Changing an antibody Fv against an Fe-S metabolism associated domain-containing protein

The target is an Fe-S metabolism associated domain-containing protein from Verrucomicrobiota.

Target sequence: MSLDEKQQSLIDDLNIIHDPHERLNAVVSRGHVLKLEDAHKVEANLVPGCVSRVWLHGELVERRTRFICDAESPMVKGLAALLCELYSDADPAEAAVVEPRVWEACGFTKMLSPTRLNGLANMRHGIRAMASQFITSNSSH

Starting Fv, with heavy (HC) and light (LC) chains each numbered sequentially: VH: EVQLQQSGPELVKPGASVKMSCKASGYTSAYLNMNWVKQSHGKSLEWIGRINLDDGETFYNQKFKGKATLTVDKSSRTAHMELRSLTSADSALYFCVRYELDDDDFTFYWGQGTTVTVSS VL: DILLTQSPAILSVSPGERVSFSCRASQSVSYILHWYQQRTNGSPRLVIKYTSILDSGIPSRFSGSGSGTDFTLSINSVESEDIADYYCQQDIKIPYTFGGGTKLEIK

A model of the two together, with the target as the first chain:
Amino acid sequence: MSLDEKQQSLIDDLNIIHDPHERLNAVVSRGHVLKLEDAHKVEANLVPGCVSRVWLHGELVERRTRFICDAESPMVKGLAALLCELYSDADPAEAAVVEPRVWEACGFTKMLSPTRLNGLANMRHGIRAMASQFITSNSSH
Amino acid sequence: EVQLQQSGPELVKPGASVKMSCKASGYTSAYLNMNWVKQSHGKSLEWIGRINLDDGETFYNQKFKGKATLTVDKSSRTAHMELRSLTSADSALYFCVRYELDDDDFTFYWGQGTTVTVSS
Amino acid sequence: DILLTQSPAILSVSPGERVSFSCRASQSVSYILHWYQQRTNGSPRLVIKYTSILDSGIPSRFSGSGSGTDFTLSINSVESEDIADYYCQQDIKIPYTFGGGTKLEIK
């Protein structure tokens, strides 16, 4: 499944819920179970420009991406986890170029503050940067 | 802190309608949802519905469809609720409740309430 | 509709005691359960959000726990300012619903 197809499937699943408020709560629920190991909760993994702390860790597993996050806020953790779910188990080349449509398509852009949207953009920038590095690592093999 | 200013108490007769208002003071956030809650005789809380103050989209508790109508005056960003065909069962305290969604501060701001008393 | 059942109806305790409020949902609400405090003649005030997160300005003596259908609000050392009615609320699914409330009294 291409990353673009994966994103559309995720959007379609969330949009089964007609109310954007309830969609956001579903996102919070999906992120509640995620836990980043303390070894990865280091300054190097902090997402810049977030009011509360958000950690993002990325790696390659069998030439596919794996992103894991954690956050101090349940809402931020849920939104961050959604991005990590989307961009994990993907070709690094796709992860580097496919942009998130989920915020607008699920009605979250009308609900989230400019500060929150900027934080999500910074998470996307971090994912893009790591995916680009992974492309270089894959091609050297 | 956001403050919600609700209109004053209403004393009305059965069968009449009443329209109450709720306005946020000093607030300019781009995300604009207003909820309404009925509190019967100091205890029972019931969610009536929600309105988006920017585009007027509404979601209602089915129990209150036909009883309550939520509207917005977009120029003043004032939410209104009209209750029609009033009976003694409609006598209650009615709150507006603003869902506030920001980076790390998710909370609800409640108005002071508008008392509606329906008496013959 | 998701029915939230609070118990007991009244808690009567001495200052400094620990107290716990119960809320049970008729179907899973995951972690999307909130707790409110309402003092006499006051508006409800959010205390706990998403089961266990203190709202801004709420004293650390308040805590929350649970998941799915069974939830608890706790105050580990009750103070006189805590005299109020306490309500649980879900907003995972419309219509959003509240519990019937638990009144906290100080002996």

All structures and binding effects here are computed; none is measured.

What happens to predicted binding if the starting design, our first parent, has LC isoleucine 94 and tyrosine 96 both changed to phenylalanine? Ile94 lies against target Glu22 with a backbone hydrogen bond, while Tyr96 hydrogen-bonds to target Asp19 and rests on His21.

Prediction: Binding gets weaker. The pose shifts, putting Phe94 against target His18 and Asp19 and leaving Phe96 with only glancing contact. The larger side chain at 94 or the missing hydroxyl at 96 could be responsible.

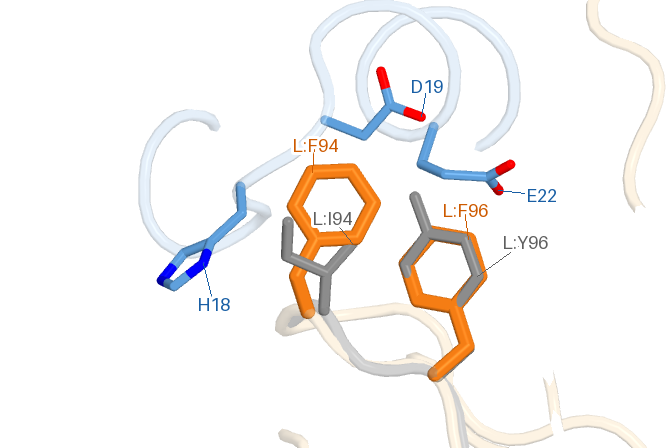
LC Phe94 and Phe96 near target His18, Asp19 and Glu22, with the old binder overlaid on the new pose (old side chains gray, new orange, target blue). The close-ups each come from a single predicted structure, whose polar contacts are dashed; the text goes by what most predictions agree on, which may be fewer bonds.

If HC arginine 50 were changed to asparagine and aspartate 104 to histidine, would modelled binding suffer? Arg50 forms a salt bridge with target Asp19, and Asp104 hydrogen-bonds to target Ser52.

Prediction: Yes, severely. No reliable pose emerges. Losing the salt bridge is a plausible cause, though the bulkier histidine may contribute.

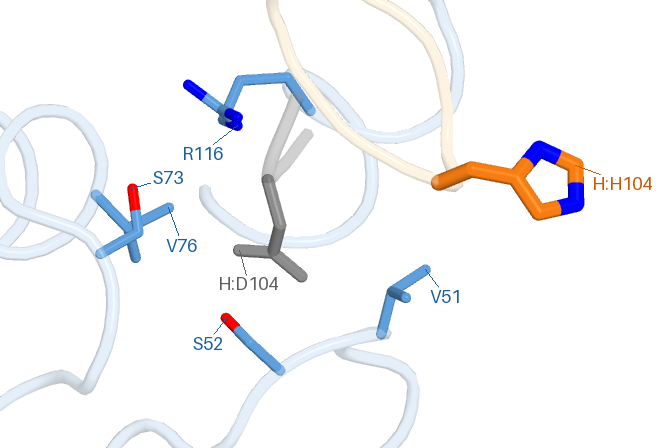
HC aspartate 104 to histidine, overlaid on the parent's pose, near target Val51, Ser52 and Ser73.

Is changing HC aspartate 104 to glycine and LC tyrosine 31 to glutamine expected to give a poorer binder than the parent? These residues contact target Ser52 and His32, respectively.

Prediction: No, it binds about as well, and the parent stays. Gly104 makes a backbone hydrogen bond to target Arg116, while Gln31 keeps the His32 contact and bonds to Val28's backbone. Neither original side chain appears essential.

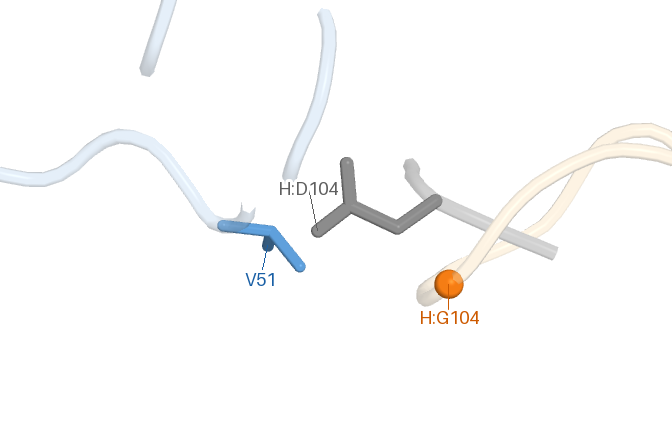
HC aspartate 104 to glycine near target Val51, with the old binder overlaid on the new pose.

LC serine 30 hydrogen-bonds to target Ser29. Is changing it to leucine predicted to make a tighter or a looser binder?

Prediction: Neither, so the parent stays. Leucine rests against Ser29, and its packing may offset the lost hydrogen bond.

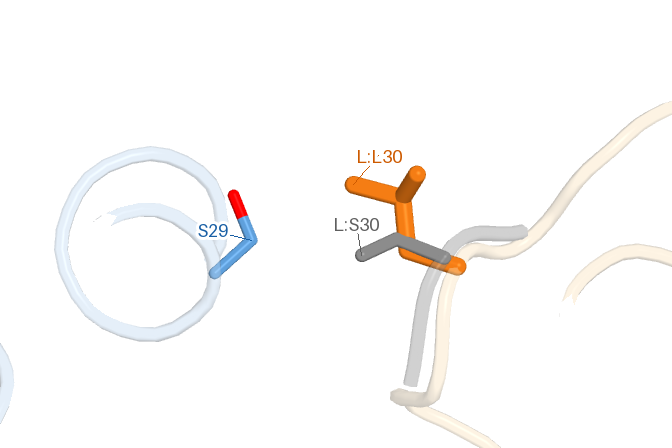
LC serine 30 to leucine beside target Ser29.

Suppose HC tyrosine 99 were changed to valine and aspartate 102 to glutamate. What would happen? Tyr99 lies against target His21, while Asp102 only grazes target Ser113, Thr115 and Arg116.

Prediction: Binding would probably weaken greatly, and the model finds no dependable pose. Removing the ring beside His21 seems the likelier cause, but the changes are not separated.

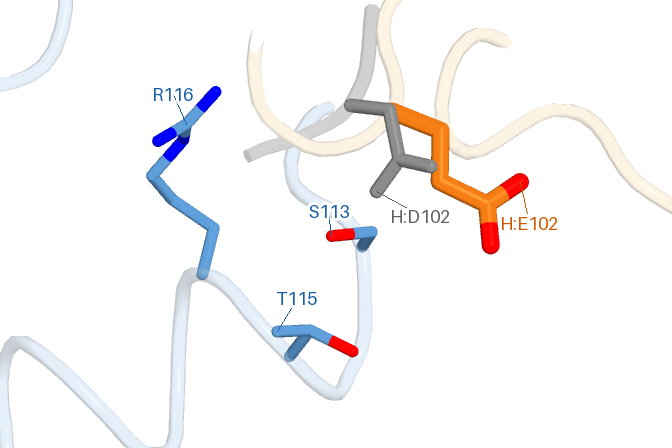
HC aspartate 102 to glutamate near target Ser113, Thr115 and Arg116.

What happens if we change HC phenylalanine 106 to valine and LC isoleucine 32 to glycine? Phe106 brushes target Met75, and Ile32 sits against target Asn25 and Val28.

Prediction: Binding gets much weaker, with no convincing pose. Both changes remove hydrophobic bulk, which could leave gaps or loosen the loops.

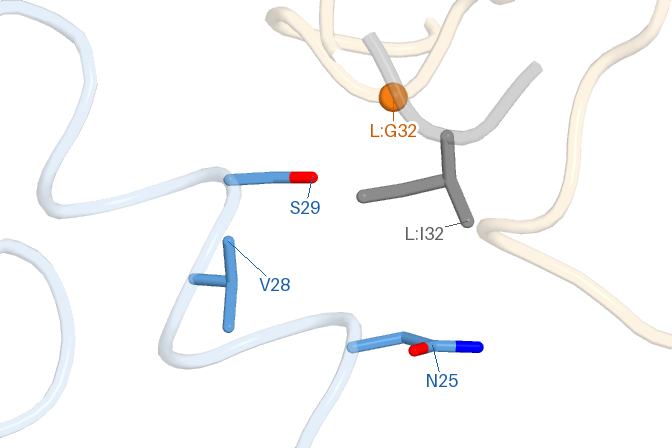
LC isoleucine 32 to glycine near target Asn25, Val28 and Ser29.

LC tyrosine 50 hydrogen-bonds to target Asn25 and covers Val28. If it were changed to aspartate, would computed binding suffer?

Prediction: Yes, badly, and the binder cannot be placed reliably. A short, charged side chain probably suits the nonpolar surface around Val28 far less well than a ring.

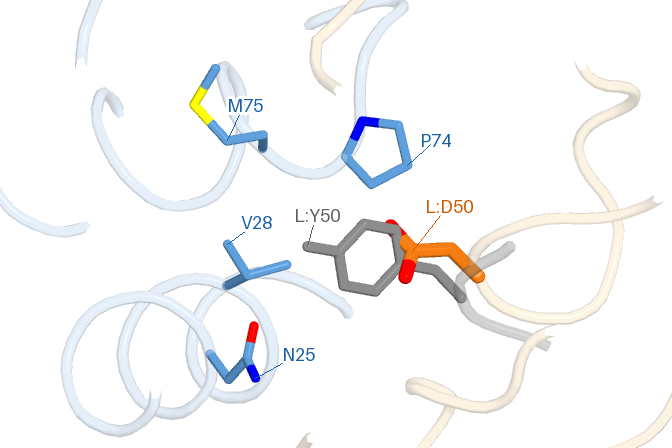
LC tyrosine 50 to aspartate near target Asn25, Val28, Pro74 and Met75.

Is the design changing HC tyrosine 31 to glycine and LC aspartate 91 to glutamate predicted to bind less well than the parent? Tyr31 rests on target Met111, and Asp91 hydrogen-bonds to target His21 and Asn25.

Prediction: No, about as well, and the parent stays. Gly31 makes no lasting contact, and Glu91 keeps only a backbone bond to Asn25. New contacts elsewhere, from HC Phe59 to target Pro20 and LC Tyr31 to target Val28, may compensate.

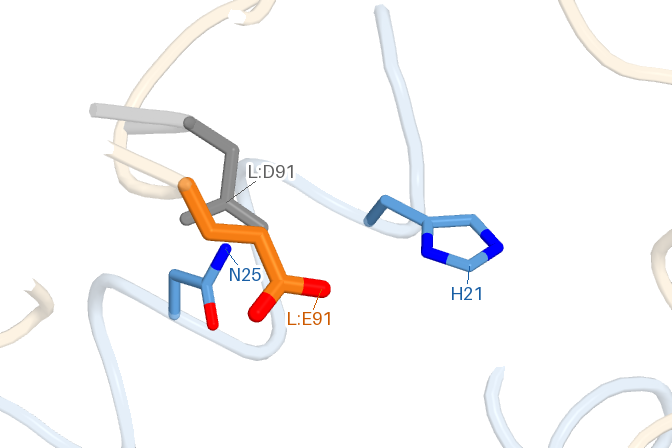
LC aspartate 91 to glutamate near target His21 and Asn25.

Is changing HC threonine 107 to serine and LC lysine 93 to arginine expected to make a tighter or a looser binder? Thr107 has no consistent target contact, and Lys93 just reaches target Glu22.

Prediction: Tighter, and this becomes the parent. Arg93 forms a salt bridge with Glu22, while Ser107 stays out of contact. HC Asp103 gains a hydrogen bond to target Ser113, though some others disappear. The salt bridge may explain the gain, but it is not tested alone.

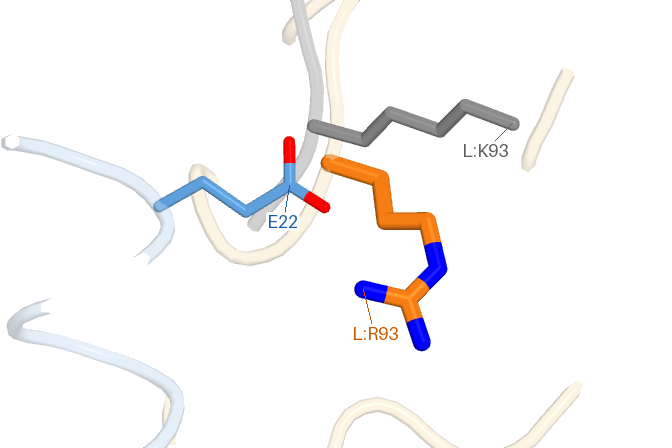
LC lysine 93 to arginine beside target Glu22.

Suppose HC phenylalanine 59 were changed to asparagine and aspartate 103 to tyrosine. How would modelled binding respond? Phe59 covers target His18 and Asp19, while Asp103 touches target Thr115 and hydrogen-bonds to Ser113 and, through its backbone, Arg116.

Prediction: It would probably fall sharply, and no trustworthy pose appears. Asparagine offers less packing surface, and tyrosine may fit poorly in the aspartate's polar niche.

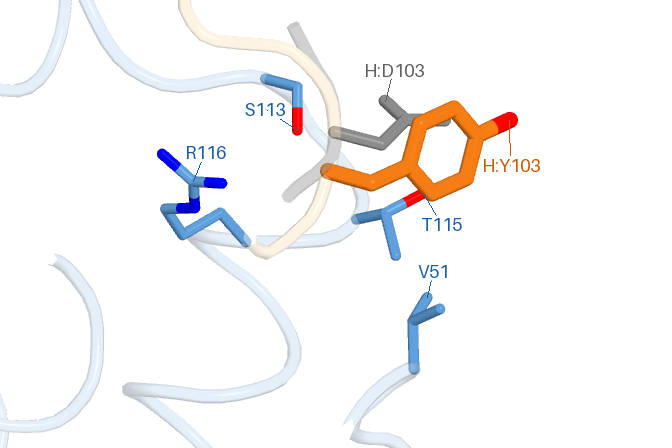
HC aspartate 103 to tyrosine near target Ser113, Thr115 and Arg116.

What happens if we change LC tyrosine 31 to isoleucine? In this parent it touches target Val28, His32 and Pro74 and hydrogen-bonds to Val28's backbone.

Prediction: Binding improves greatly, giving a new parent. Ile31 lies against Val28 and His32, and neighboring LC Ser30 now nestles against target Ser29. A compact hydrophobic side chain may let the loop sit more snugly, though the contacts alone do not explain so large a gain.

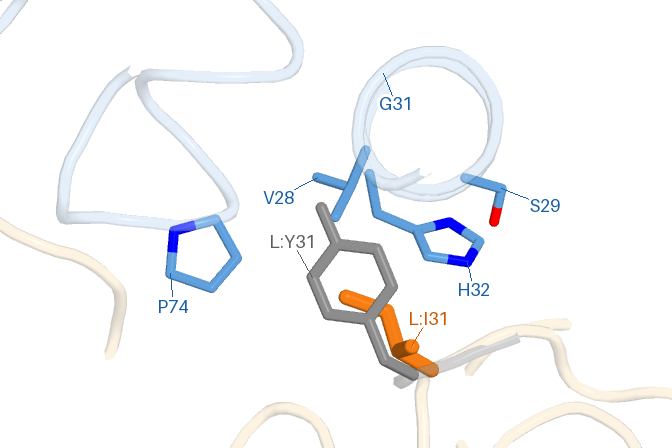
LC tyrosine 31 to isoleucine near target Val28, Ser29, His32 and Pro74.

If LC isoleucine 32, which rests on target Asn25 and Val28, were changed to aspartate, would predicted binding suffer?

Prediction: Yes, heavily, with no reliable pose. Together with the earlier glycine design, this suggests that the position needs hydrophobic bulk.

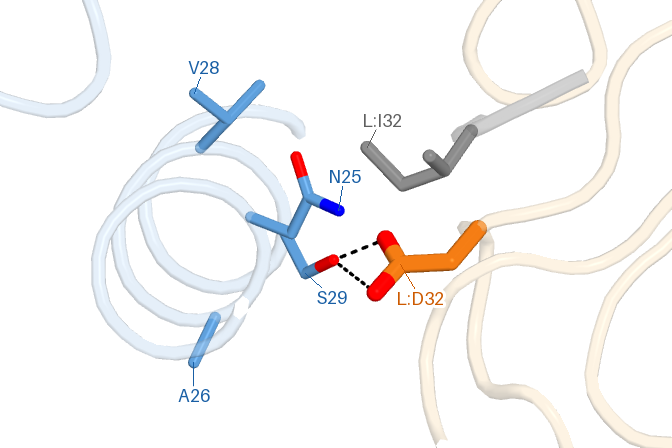
LC isoleucine 32 to aspartate near target Asn25 and Val28.

Is a design changing HC arginine 50 and phenylalanine 59 to histidine, HC aspartate 103 to tyrosine and LC tyrosine 50 to methionine predicted to bind less well than the parent? On the target, Arg50 pairs with Asp19, Phe59 covers His18 and Asp19, Asp103 bonds to Ser113 and Arg116, and Tyr50 spans Val28, Pro74 and Met75.

Prediction: Yes, less well. His50 loses the salt bridge, His59 keeps only His18, Tyr103 loses the Ser113 bond, and Met50 merely skims the target. Any of these losses could contribute.

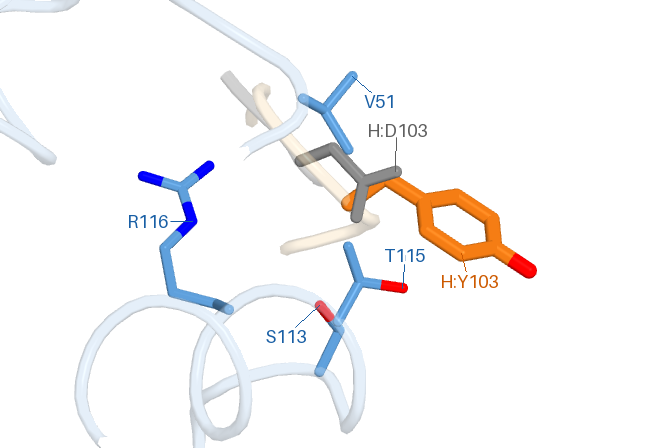
HC aspartate 103 to tyrosine near target Val51, Ser113, Thr115 and Arg116.

HC leucine 101 sits among target Leu24, Met75 and Met111. Is changing it to phenylalanine expected to make a tighter or a looser binder?

Prediction: Looser. Phe101 touches the same residues, so the contacts give no clear explanation. The rigid ring may fit this hydrophobic patch less comfortably.

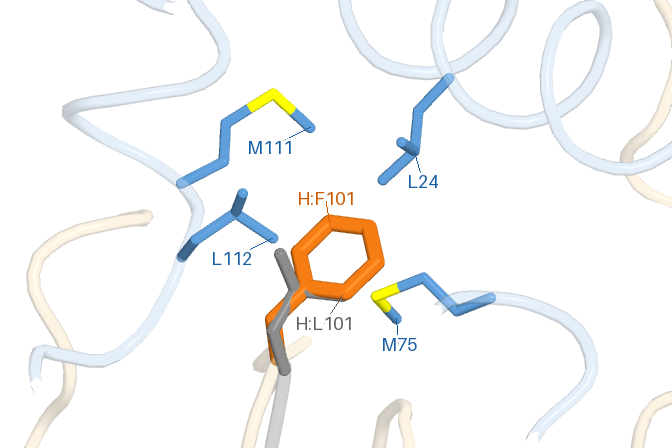
HC leucine 101 to phenylalanine among target Leu24, Met75 and Met111.

Suppose LC isoleucine 31 were changed to asparagine and isoleucine 32 to glutamine. What would happen? Both touch target Val28, with Ile31 also on His32 and Ile32 on Asn25.

Prediction: Binding would probably weaken drastically, and no credible pose is found. Polar amides likely cover Val28 poorly. Since an earlier design tolerates glutamine at 31, position 32 is the stronger suspect.

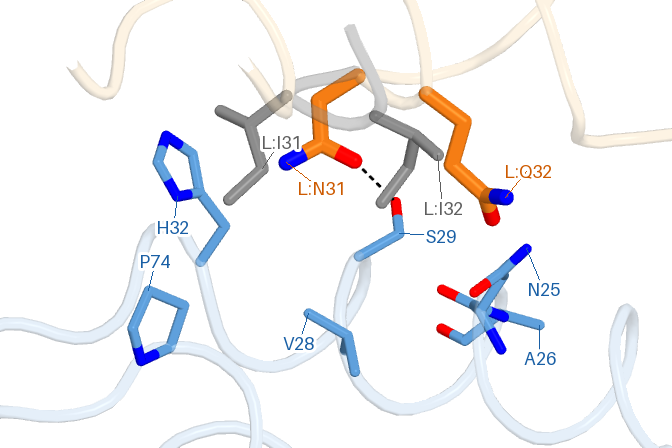
LC Asn31 and Gln32 near target Asn25, Val28 and His32.

What happens if we change HC asparagine 52 to aspartate, HC aspartate 102 to proline, LC isoleucine 92 to leucine and LC tyrosine 96 to phenylalanine? Asn52 has no stable target contact, Asp102 grazes target Arg116, Ile92 brushes target Glu22, Asn25 and Ser29, and Tyr96 rests on target His21.

Prediction: Binding improves, and this becomes the parent. Asp52 stays out of contact, Pro102 makes a backbone hydrogen bond to Arg116, Leu92 settles against Asn25, and Phe96 covers His21 and Glu22. HC Phe106 and Phe108 also pack against target Met75 and His21, respectively. Proline may steady its loop, but no single change can take the credit. Phe96, also present in the first design, which is predicted to be weaker, is evidently acceptable here.

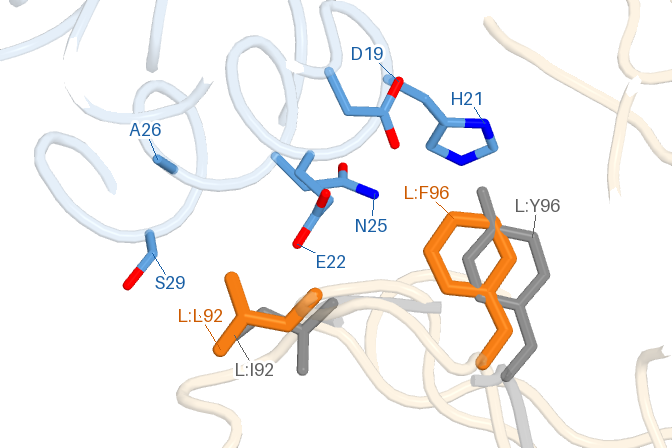
LC Leu92 and Phe96 near target His21, Glu22 and Asn25.

If HC tyrosine 99 were changed to arginine and aspartate 103 to phenylalanine, would computed binding suffer? Tyr99 lies against target His21, and Asp103 engages target Ser113, Thr115 and Arg116.

Prediction: Yes, greatly. Arg99 hydrogen-bonds to His21, but Phe103 makes only faint contact, and HC Leu101 loses target Leu24 and Met75. The loop seems to be displaced, perhaps by the ring at 103.

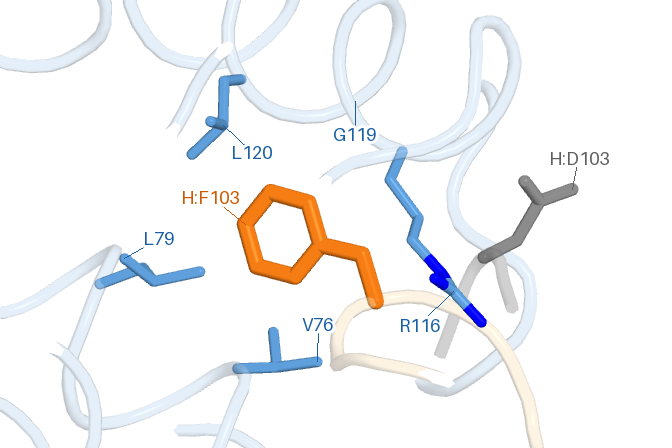
HC aspartate 103 to phenylalanine near target Val76, Leu79 and Arg116, with the old binder overlaid on the new pose.

The best design is the last parent, predicted to bind far better than the start. It carries HC Asp52, Pro102 and Ser107 with LC Ile31, Leu92, Arg93 and Phe96.

Final sequence: VH: EVQLQQSGPELVKPGASVKMSCKASGYTSAYLNMNWVKQSHGKSLEWIGRIDLDDGETFYNQKFKGKATLTVDKSSRTAHMELRSLTSADSALYFCVRYELPDDDFSFYWGQGTTVTVSS VL: DILLTQSPAILSVSPGERVSFSCRASQSVSIILHWYQQRTNGSPRLVIKYTSILDSGIPSRFSGSGSGTDFTLSINSVESEDIADYYCQQDLRIPFTFGGGTKLEIK

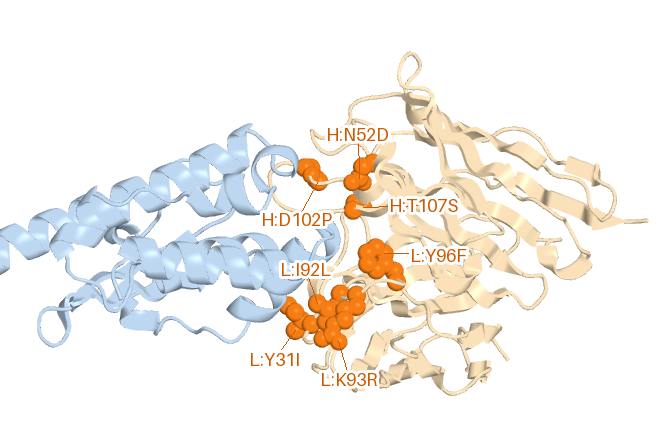
The final complex, with the target pale blue, the binder pale orange and side chains that differ from the start as orange spheres.

The predictions favor hydrophobic cover around target Val28 and His32, with isoleucine at LC 31 and 32 and tyrosine at LC 50. They favor leucine at HC 101 against target Leu24, Met75 and Met111, and aromatic rings at HC 99 and LC 96 around target His21. On evidence from combined changes, they also favor HC Arg50 and Phe59 by target Asp19, and a small polar aspartate at HC 103 by target Ser113 and Arg116. LC Arg93 may help near target Glu22, although its salt bridge is not among the final contacts. LC 30 and 91 and HC 31 and 104 show some tolerance. The predictions argue against aspartate at LC 32 or 50, phenylalanine at HC 101 and, less directly, aromatic rings at HC 103.